# Substitutions in a minibinder against a LytTR family protein

An isoleucine on a strand of the target, met by two helices of the starting binder, marked out the site studied here. The target was a LytTR family DNA-binding domain-containing protein from Cellulosilyticum, possibly just one domain of it, and the binder was a 92-residue minibinder. Every structure and binding outcome was computed, with no measurement behind it.

Target sequence: MLNFSDENSTYSFRTTVGRVSVSAKEIMYFSYSDRHVYLHTINGVFKTKIVRFKDLEDILKEPEFVSIHRACIVNICYIKSIGGITLIMENGEKLSISRYKMLEMKEKIKALDIVGAY

Starting binder: PTLEGVIEALNKLIDEAPNLSDEEIARRAKKIMEKFKEAVKKQKKELPEEEFLILTVIILLLTRILLLRAEKRFGKKSPAAKQVKEFLKVNQ

Modelled complex:
Amino acid sequence: MLNFSDENSTYSFRTTVGRVSVSAKEIMYFSYSDRHVYLHTINGVFKTKIVRFKDLEDILKEPEFVSIHRACIVNICYIKSIGGITLIMENGEKLSISRYKMLEMKEKIKALDIVGAY
Amino acid sequence: PTLEGVIEALNKLIDEAPNLSDEEIARRAKKIMEKFKEAVKKQKKELPEEEFLILTVIILLLTRILLLRAEKRFGKKSPAAKQVKEFLKVNQ
Repeated sequence: MLNFSDENSTYSFRTTVGRVSVSAKEIMYFSYSDRHVYLHTINGVFKTKIVRFKDLEDILKEPEFVSIHRACIVNICYIKSIGGITLIMENGEKLSISRYKMLEMKEKIKALDIVGAY
Repeated sequence: PTLEGVIEALNKLIDEAPNLSDEEIARRAKKIMEKFKEAVKKQKKELPEEEFLILTVIILLLTRILLLRAEKRFGKKSPAAKQVKEFLKVNQ
């Protein structure tokens, strides 16, 4: 259960090492593997107690969070470049875009521009 | 101009942008947008539909990255942000 004392621009996630407070700026990406949602930050990787990866879309409010496939939501502020369908992250990690999600991604990004960006 | 060339130009602009002024980013974004319009005209019917979709989604994503970074540095009403928003609308 999320901590309701969570402040304005800060997210609070319950994790296996306790509650972790992070700003959107510190979050690089979320991944899902072995039935766990992982929070990847500039300060480390945390195993969250989030049950369903898809719930992140309701939790994350900033337009910079984009789902690149069903098991990965990336903060696009940390993308250095894109070659082919591979994202090169500022920290050197490589994340792949699902080619099967291209139309969904297009529609999601367009919706953000129309509804939420301004 | 080609869609792959547009992607290369956007990657380069994003990489160089921290050292560029608001107006320089706007000018270069406008040039890339014009190349994108030409590339779409040439390649929409020449490329397989899947390849065209992939390249245009990558361009949309790179354009969104550039917008958010321009807004963070210069504000939402800056020349750079306004020009990149125009590019996003063309991308759709």

Each trial altered the best design so far. Substituted residues belong to the binder, and the residues they touch belong to the target.

## Trial 1. Positions 14 and 61

The substitutions were isoleucine 14 to valine and leucine 61 to valine. Ile14, on helix 1, grazed Lys80, while Leu61, on helix 3, packed against Ile76, Ile82 and Ile109. Predicted binding trailed far behind that of the starting design, and no reliable pose emerged. The shorter valine at 61 may have underfilled this hydrophobic patch.

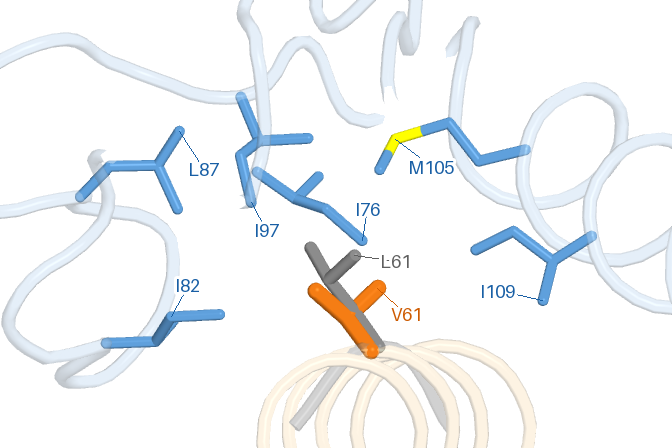
Leucine 61 to valine near target Ile76, Ile82 and Ile109, with the old side chain gray, the new one orange and target residues blue. These views use one predicted model apiece and draw its polar contacts as dashes; only those that persist from model to model count as bonds in the text.

## Trial 2. Positions 53 and 68

The binder was altered on helix 3 by leucine 53 to tyrosine and leucine 68 to valine. These leucines had rested on Met102 and Ile76, respectively. Its modelled grip loosened greatly. Tyr53 left Met102 for Leu103 and Lys106, Val68 only brushed Ile76 and Cys77, and binder Arg64 lost its packing on Ile76. Thinner coverage of Ile76 was one plausible cause.

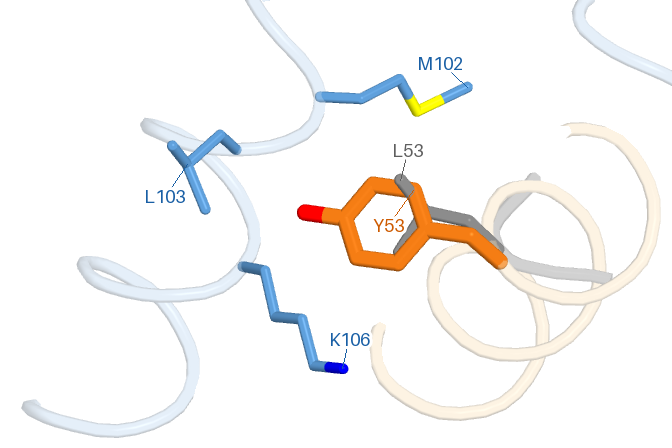
Leucine 53 to tyrosine, with target Met102, Leu103 and Lys106.

## Trial 3. Positions 61 and 88

Leucine 61 to arginine accompanied leucine 88 to isoleucine. Leu61 lay among the target's isoleucines, and Leu88, on helix 4, grazed Asp113. Predicted affinity fell. In a different pose, Arg61 hydrogen-bonded to the Pro63 backbone and packed on Val66 and Ile76, while Ile88 made no lasting contact. The hydrophobic patch probably accommodated a charge poorly.

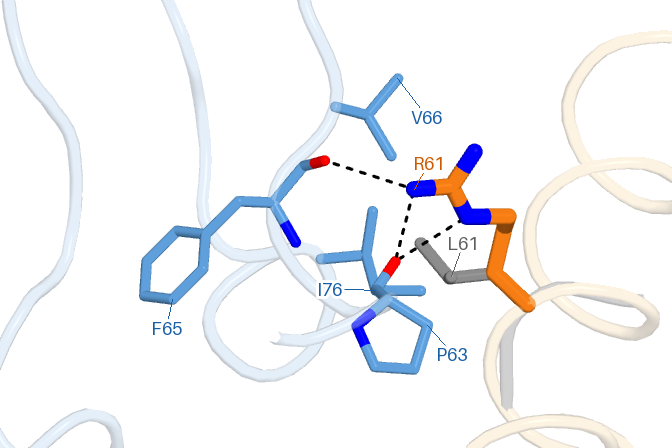
Leucine 61 to arginine near target Pro63, Val66 and Ile76, with the old binder overlaid on the new pose.

## Trial 4. Positions 53 and 65

This trial combined leucine 53 to phenylalanine with isoleucine 65 to valine. Leu53 had touched Met102, and Ile65, on helix 3, had touched Ile76 and Ile79. Versus the starting design, the variant was predicted to bind better, and both substitutions were carried forward. Phe53 kept Met102 and added Leu103 and Lys106, while Val65 retained its partners. The ring's broader nonpolar face may have helped, though neither change was tested alone.

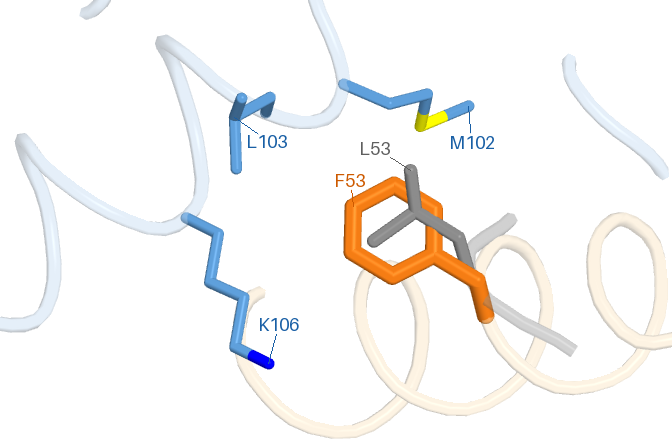
Leucine 53 to phenylalanine, with target Met102, Leu103 and Lys106.

## Trial 5. Positions 7 and 69

Isoleucine 7 to methionine was paired with arginine 69 to lysine. Ile7, on helix 1, brushed Ile82. Arg69, on helix 3, hydrogen-bonded to the backbones of Cys77 and Ile79 and formed a salt bridge with Glu90. The pair was expected to weaken binding. Met7 remained peripheral, and Lys69 kept the Ile79 and Glu90 interactions but lost the Cys77 bond. A single amino group probably could not match the spread of arginine's hydrogen-bond donors.

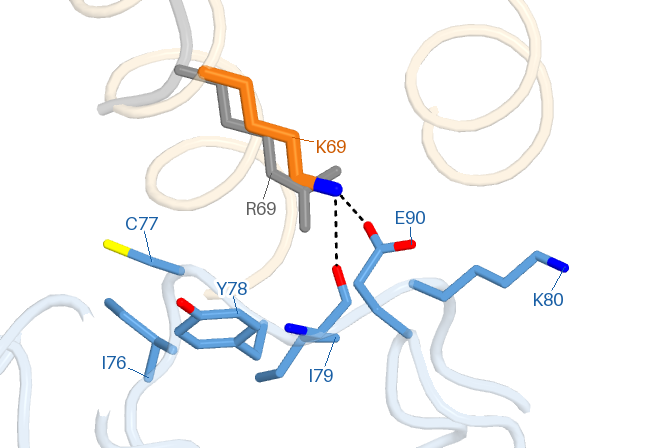
Arginine 69 to lysine, with target Cys77, Ile79 and Glu90.

## Trial 6. Positions 62 and 68

Leucine 62 to isoleucine and leucine 68 to methionine replaced helix 3 residues that packed on Ile82 and Ile76, respectively. The computed verdict was strongly detrimental. The pose shifted, taking Ile62 to Ile76 and Met68 to Pro63. Binder Asn11 and Ile58 lost their packing on target Ser81 and Ile82, suggesting that the reshaped side chains had pulled the binder off that strand.

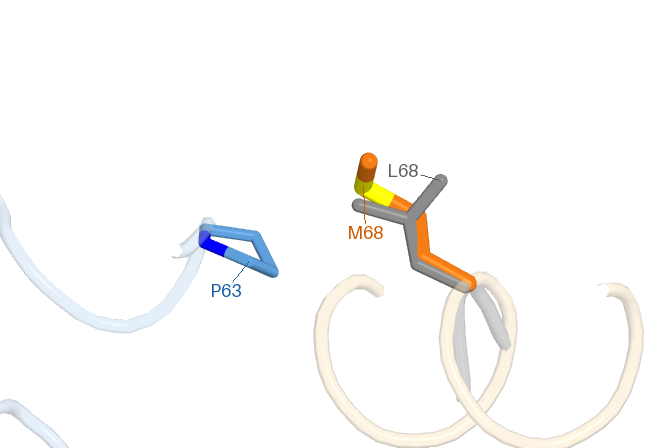
Leucine 68 to methionine near target Pro63, with the old binder overlaid on the new pose.

## Trial 7. Positions 11 and 53

The substitutions were asparagine 11 to tyrosine and phenylalanine 53 to methionine. Asn11, on helix 1, packed on Ser81 and hydrogen-bonded to the Ile82 backbone, while Phe53 covered Met102, Leu103 and Lys106. Predicted binding fell far short of the best design so far, with no dependable pose. Losing the compact amide, the ring at 53, or both could have been responsible.

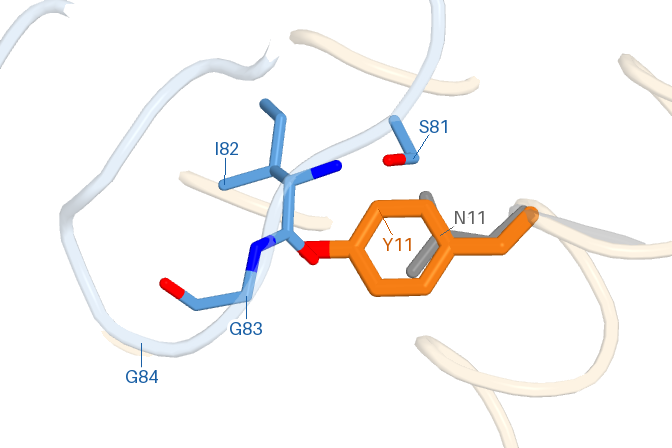
Asparagine 11 to tyrosine near target Ser81 and Ile82, with the variant overlaid on the earlier pose.

## Trial 8. Positions 61 and 73

The binder received leucine 61 to arginine and arginine 73 to lysine. Leu61 now touched Ile76, Ile79, Ile82 and Ile109, whereas Arg73, on helix 3, had no steady partner. Its modelled hold slackened sharply. In a changed pose, Arg61 bonded to the Pro63 and Phe65 backbones but lay near the like charge of Lys108, and Lys73 stayed free. The new hydrogen bonds apparently did not repay the lost hydrophobic packing.

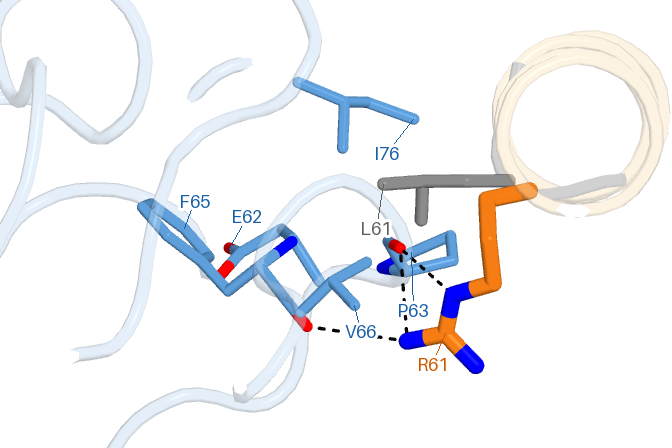
Leucine 61 to arginine near target Pro63, Phe65 and Ile76, with the old binder overlaid on the new pose.

## Trial 9. Positions 50 and 68

Glutamate 50 to aspartate was combined with leucine 68 to isoleucine. Glu50, on helix 3, formed a salt bridge with Arg99, and Leu68 packed on Ile76. Predicted affinity stayed about where it was, and neither substitution was kept. The shorter Asp50 lost the bridge, while Ile68 touched both Ile76 and Cys77. Either both effects were small or they offset each other.

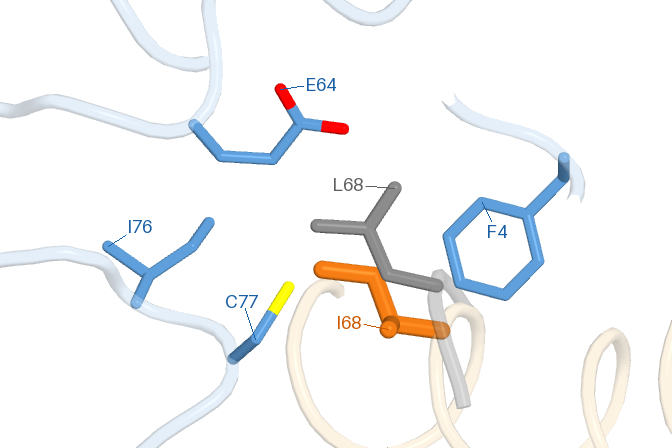
Leucine 68 to isoleucine, with target Ile76 and Cys77.

## Trial 10. Positions 71 and 74

Glutamate 71 to tryptophan and phenylalanine 74 to tyrosine changed helix 3 residues with no steady target contact. Against the best design so far, the variant was computed to bind far worse. Trp71 packed on Phe4 and Pro63 in a different pose, and Tyr74 touched nothing consistently. The large ring may have favored a competing, poorer arrangement.

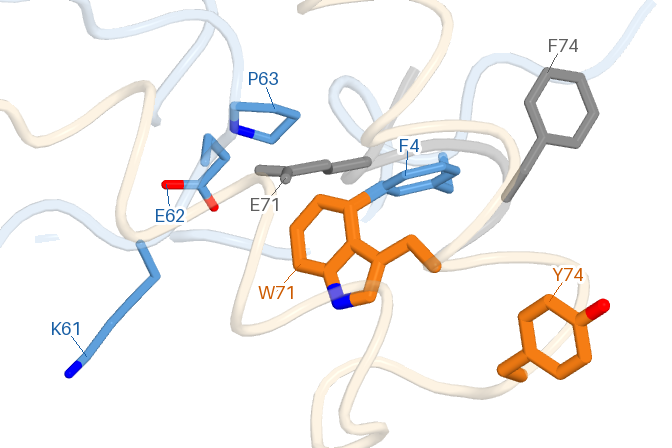
Glutamate 71 to tryptophan and phenylalanine 74 to tyrosine near target Phe4 and Pro63, with the old binder overlaid on the new pose.

## Trial 11. Positions 69 and 73

Arginine 69 to leucine accompanied arginine 73 to isoleucine. Arg69 linked Cys77, Ile79 and Glu90, while Arg73 lacked a lasting partner. The pair was expected to weaken binding severely, and the model settled on no convincing pose. Leucine can supply neither side-chain hydrogen bonds nor a salt bridge, making position 69 the likelier cause.

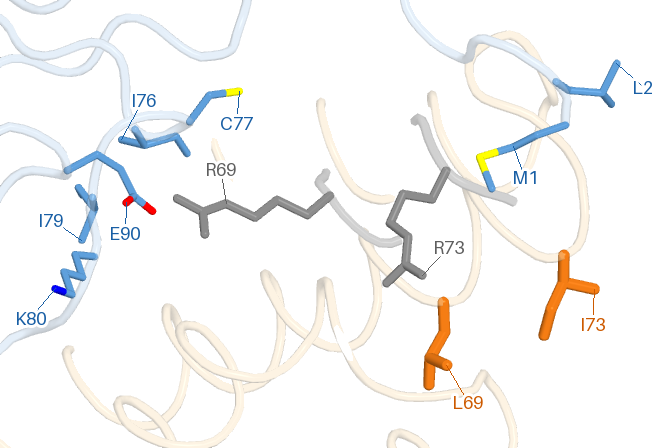
Arginine 69 to leucine and arginine 73 to isoleucine near target Cys77, Ile79 and Glu90, with the variant overlaid on the earlier pose.

## Trial 12. Positions 71 and 72

This trial paired glutamate 71 to tryptophan with lysine 72 to glycine. Glu71 had no regular contact, and its neighbor Lys72 brushed Glu64 and Cys77. The prediction was highly unfavorable. Trp71 again found Pro63 in a different pose, and Gly72 made no steady contact. Besides the ring's possible pull, glycine may have destabilized the helix.

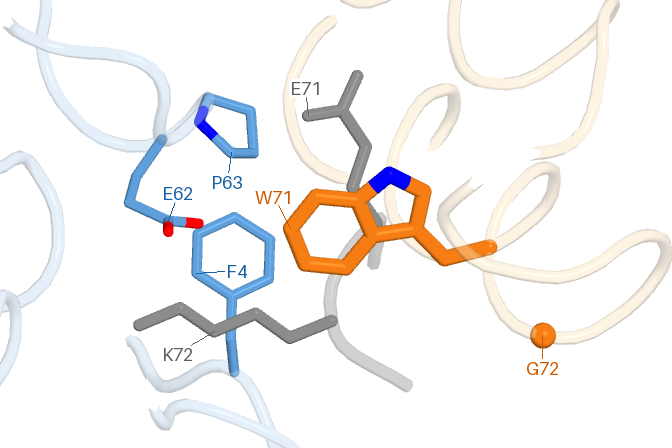
Glutamate 71 to tryptophan and lysine 72 to glycine near target Pro63, with the old binder overlaid on the new pose.

## Trial 13. Positions 61 and 64

The substitutions were leucine 61 to valine and arginine 64 to glutamate. Leu61 occupied the isoleucine patch, and Arg64, on helix 3, packed on Ile76, Ile109 and Leu112 and formed a salt bridge with Asp113. Predicted binding lagged far behind that of the best design so far, and no pose was trustworthy. Reduced packing at 61 and repulsion between Glu64 and Asp113 were both plausible causes.

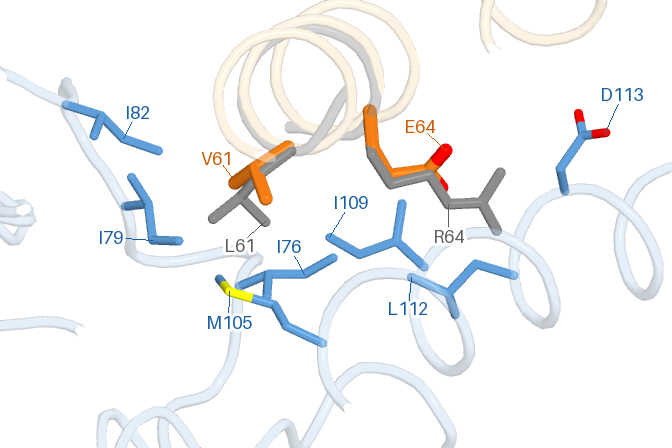
Leucine 61 to valine and arginine 64 to glutamate, with target Ile76, Ile82, Ile109 and Asp113.

## Trial 14. Positions 15 and 71

The binder was altered by aspartate 15 to isoleucine and glutamate 71 to aspartate. Asp15, on helix 1, grazed Lys80, and Glu71 had no steady partner. Its predicted grip became much looser. The pose changed, yet Ile15 still grazed Lys80 and Asp71 remained free. These contacts did not explain the loss.

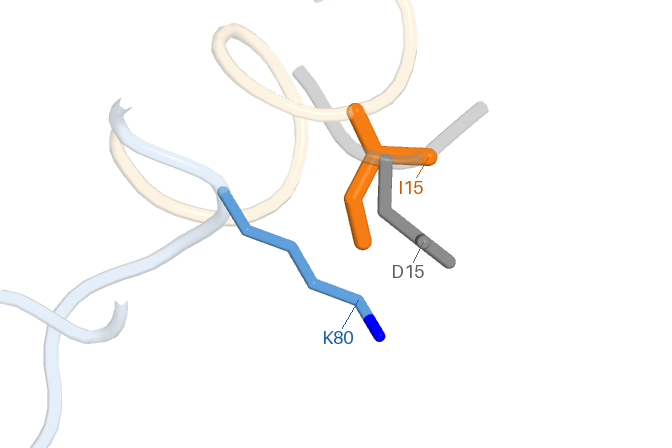
Aspartate 15 to isoleucine, with target Lys80.

## Trial 15. Positions 61 and 72

Leucine 61 to lysine was combined with lysine 72 to asparagine. Leu61 packed among the isoleucines, and Lys72 lightly touched Glu64 and Cys77. Modelled affinity dropped steeply, and no credible pose was found. As with arginine, a charge at 61 probably suited the nonpolar surface poorly.

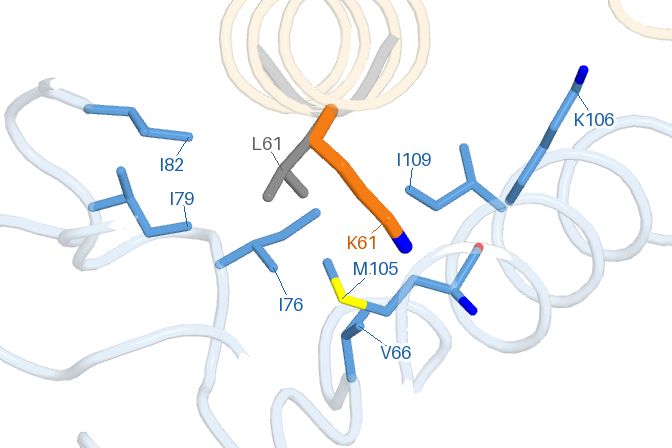
Leucine 61 to lysine near target Ile76, Ile82 and Ile109, with the variant overlaid on the earlier pose.

## Trial 16. Positions 54 and 64

This trial joined isoleucine 54 to threonine with arginine 64 to lysine. Ile54, on helix 3, rested on Met102, and Arg64 touched Ile76, Ile109, Leu112 and Asp113. Versus the best design so far, the variant was predicted to bind better, and both substitutions were carried forward.

Thr54 kept Met102 and added a hydrogen bond to Lys106. Lys64 gave up the Asp113 salt bridge, instead bonding to the Pro63 backbone and packing on Pro63 and Ile76. The pose shifted, bringing binder Phe36 and Lys37 onto target Tyr118. Binder Glu50 traded Arg99 for Lys106, and Phe53 left Met102 and Leu103. The gain may have come from this reseating as a whole.

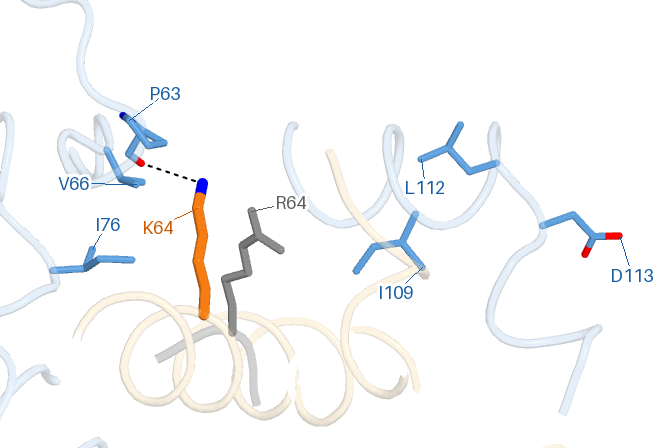
Arginine 64 to lysine, with target Pro63, Ile76 and Asp113.

## Trial 17. Positions 53 and 91

Phenylalanine 53 to methionine accompanied asparagine 91 to methionine. Phe53 now packed on Lys106, Ile109 and Lys110, and Asn91, in the terminal loop, brushed Leu112 and Ile114. The pair was expected to weaken binding. Met53 kept the same partners and Met91 grazed Ile114, but binder Phe36, Glu50 and Phe52 lost interactions with target Tyr118, Lys106 and Val115, respectively. The rigid ring may have braced these surrounding contacts.

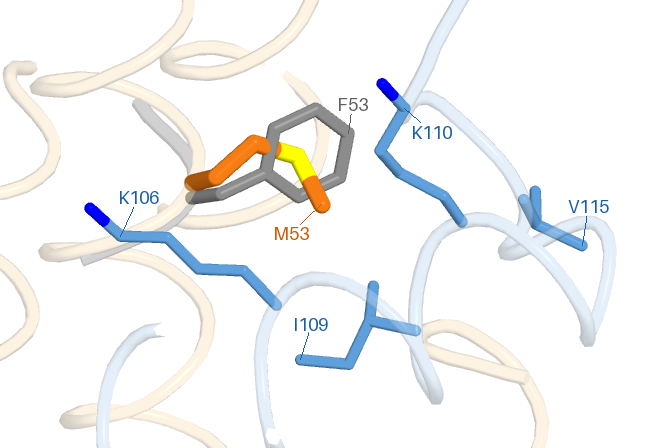
Phenylalanine 53 to methionine, with target Lys106, Ile109 and Lys110.

## Trial 18. Positions 14 and 53

The substitutions were isoleucine 14 to phenylalanine and phenylalanine 53 to isoleucine. Ile14 grazed Ile79 and Lys80, while Phe53 lay on Lys106, Ile109 and Lys110. The computed effect was strongly detrimental. Phe14 stayed marginal, and in a shifted pose Ile53 merely brushed Met102. Binder Lys37 left target Tyr118, and binder Glu50 lost its bonds to Lys106. The branched isoleucine probably could not cover the ring's surface.

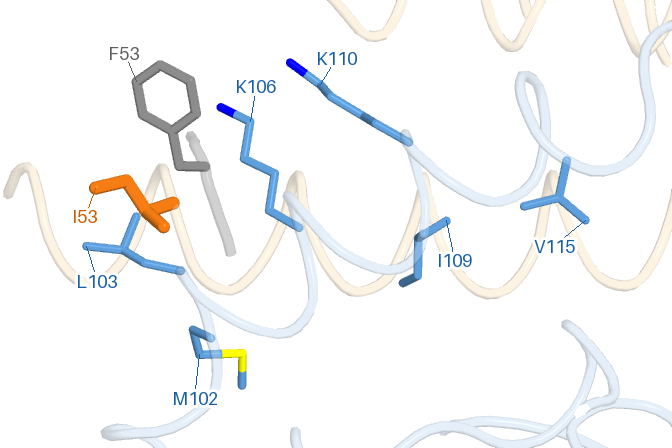
Phenylalanine 53 to isoleucine, with target Met102, Lys106, Ile109 and Lys110.

## The best design and the target's preferences

The best design came from trial 16 and carried Phe53, Thr54, Lys64 and Val65. It was predicted to bind far better than the starting design, with a confidently modelled interface.

Final binder: PTLEGVIEALNKLIDEAPNLSDEEIARRAKKIMEKFKEAVKKQKKELPEEEFFTLTVIILLLTKVLLLRAEKRFGKKSPAAKQVKEFLKVNQ

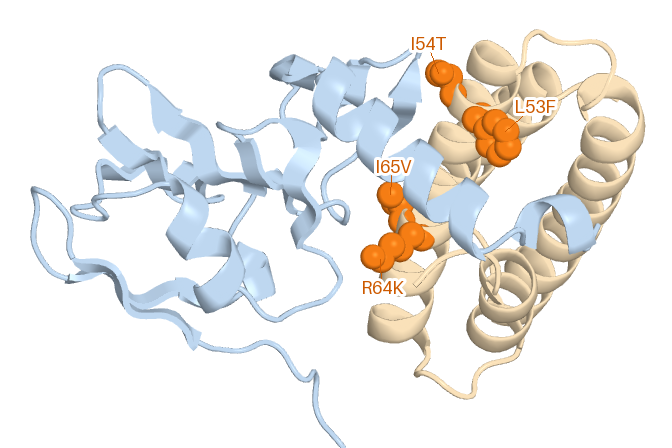
The final complex, with the target pale blue, the binder pale orange and side chains that differ from the start as orange spheres.

The predictions favored a largely hydrophobic face on binder helix 3, set against target Ile76, Ile79, Ile82, Met102 and Ile109. Leucine was preferred at 61 and 62, leucine or isoleucine at 68, and phenylalanine at 53, with valine accommodated at 65. Binder Phe36, Lys37 and Phe52 extended the interface to target Tyr118 and Val115.

Polar side chains were favored around that face: Arg69 for the target's Cys77 and Ile79 backbones and Glu90, Asn11 for the Ile82 backbone, and Thr54 with Lys64 for Lys106 and the Pro63 backbone. Because substitutions came in pairs, these individual preferences remained inferences. The predictions argued against a charged or shortened residue at 61, an acid at 64, the loss of arginine at 69, tryptophan at 71, and tyrosine, methionine or isoleucine at 53.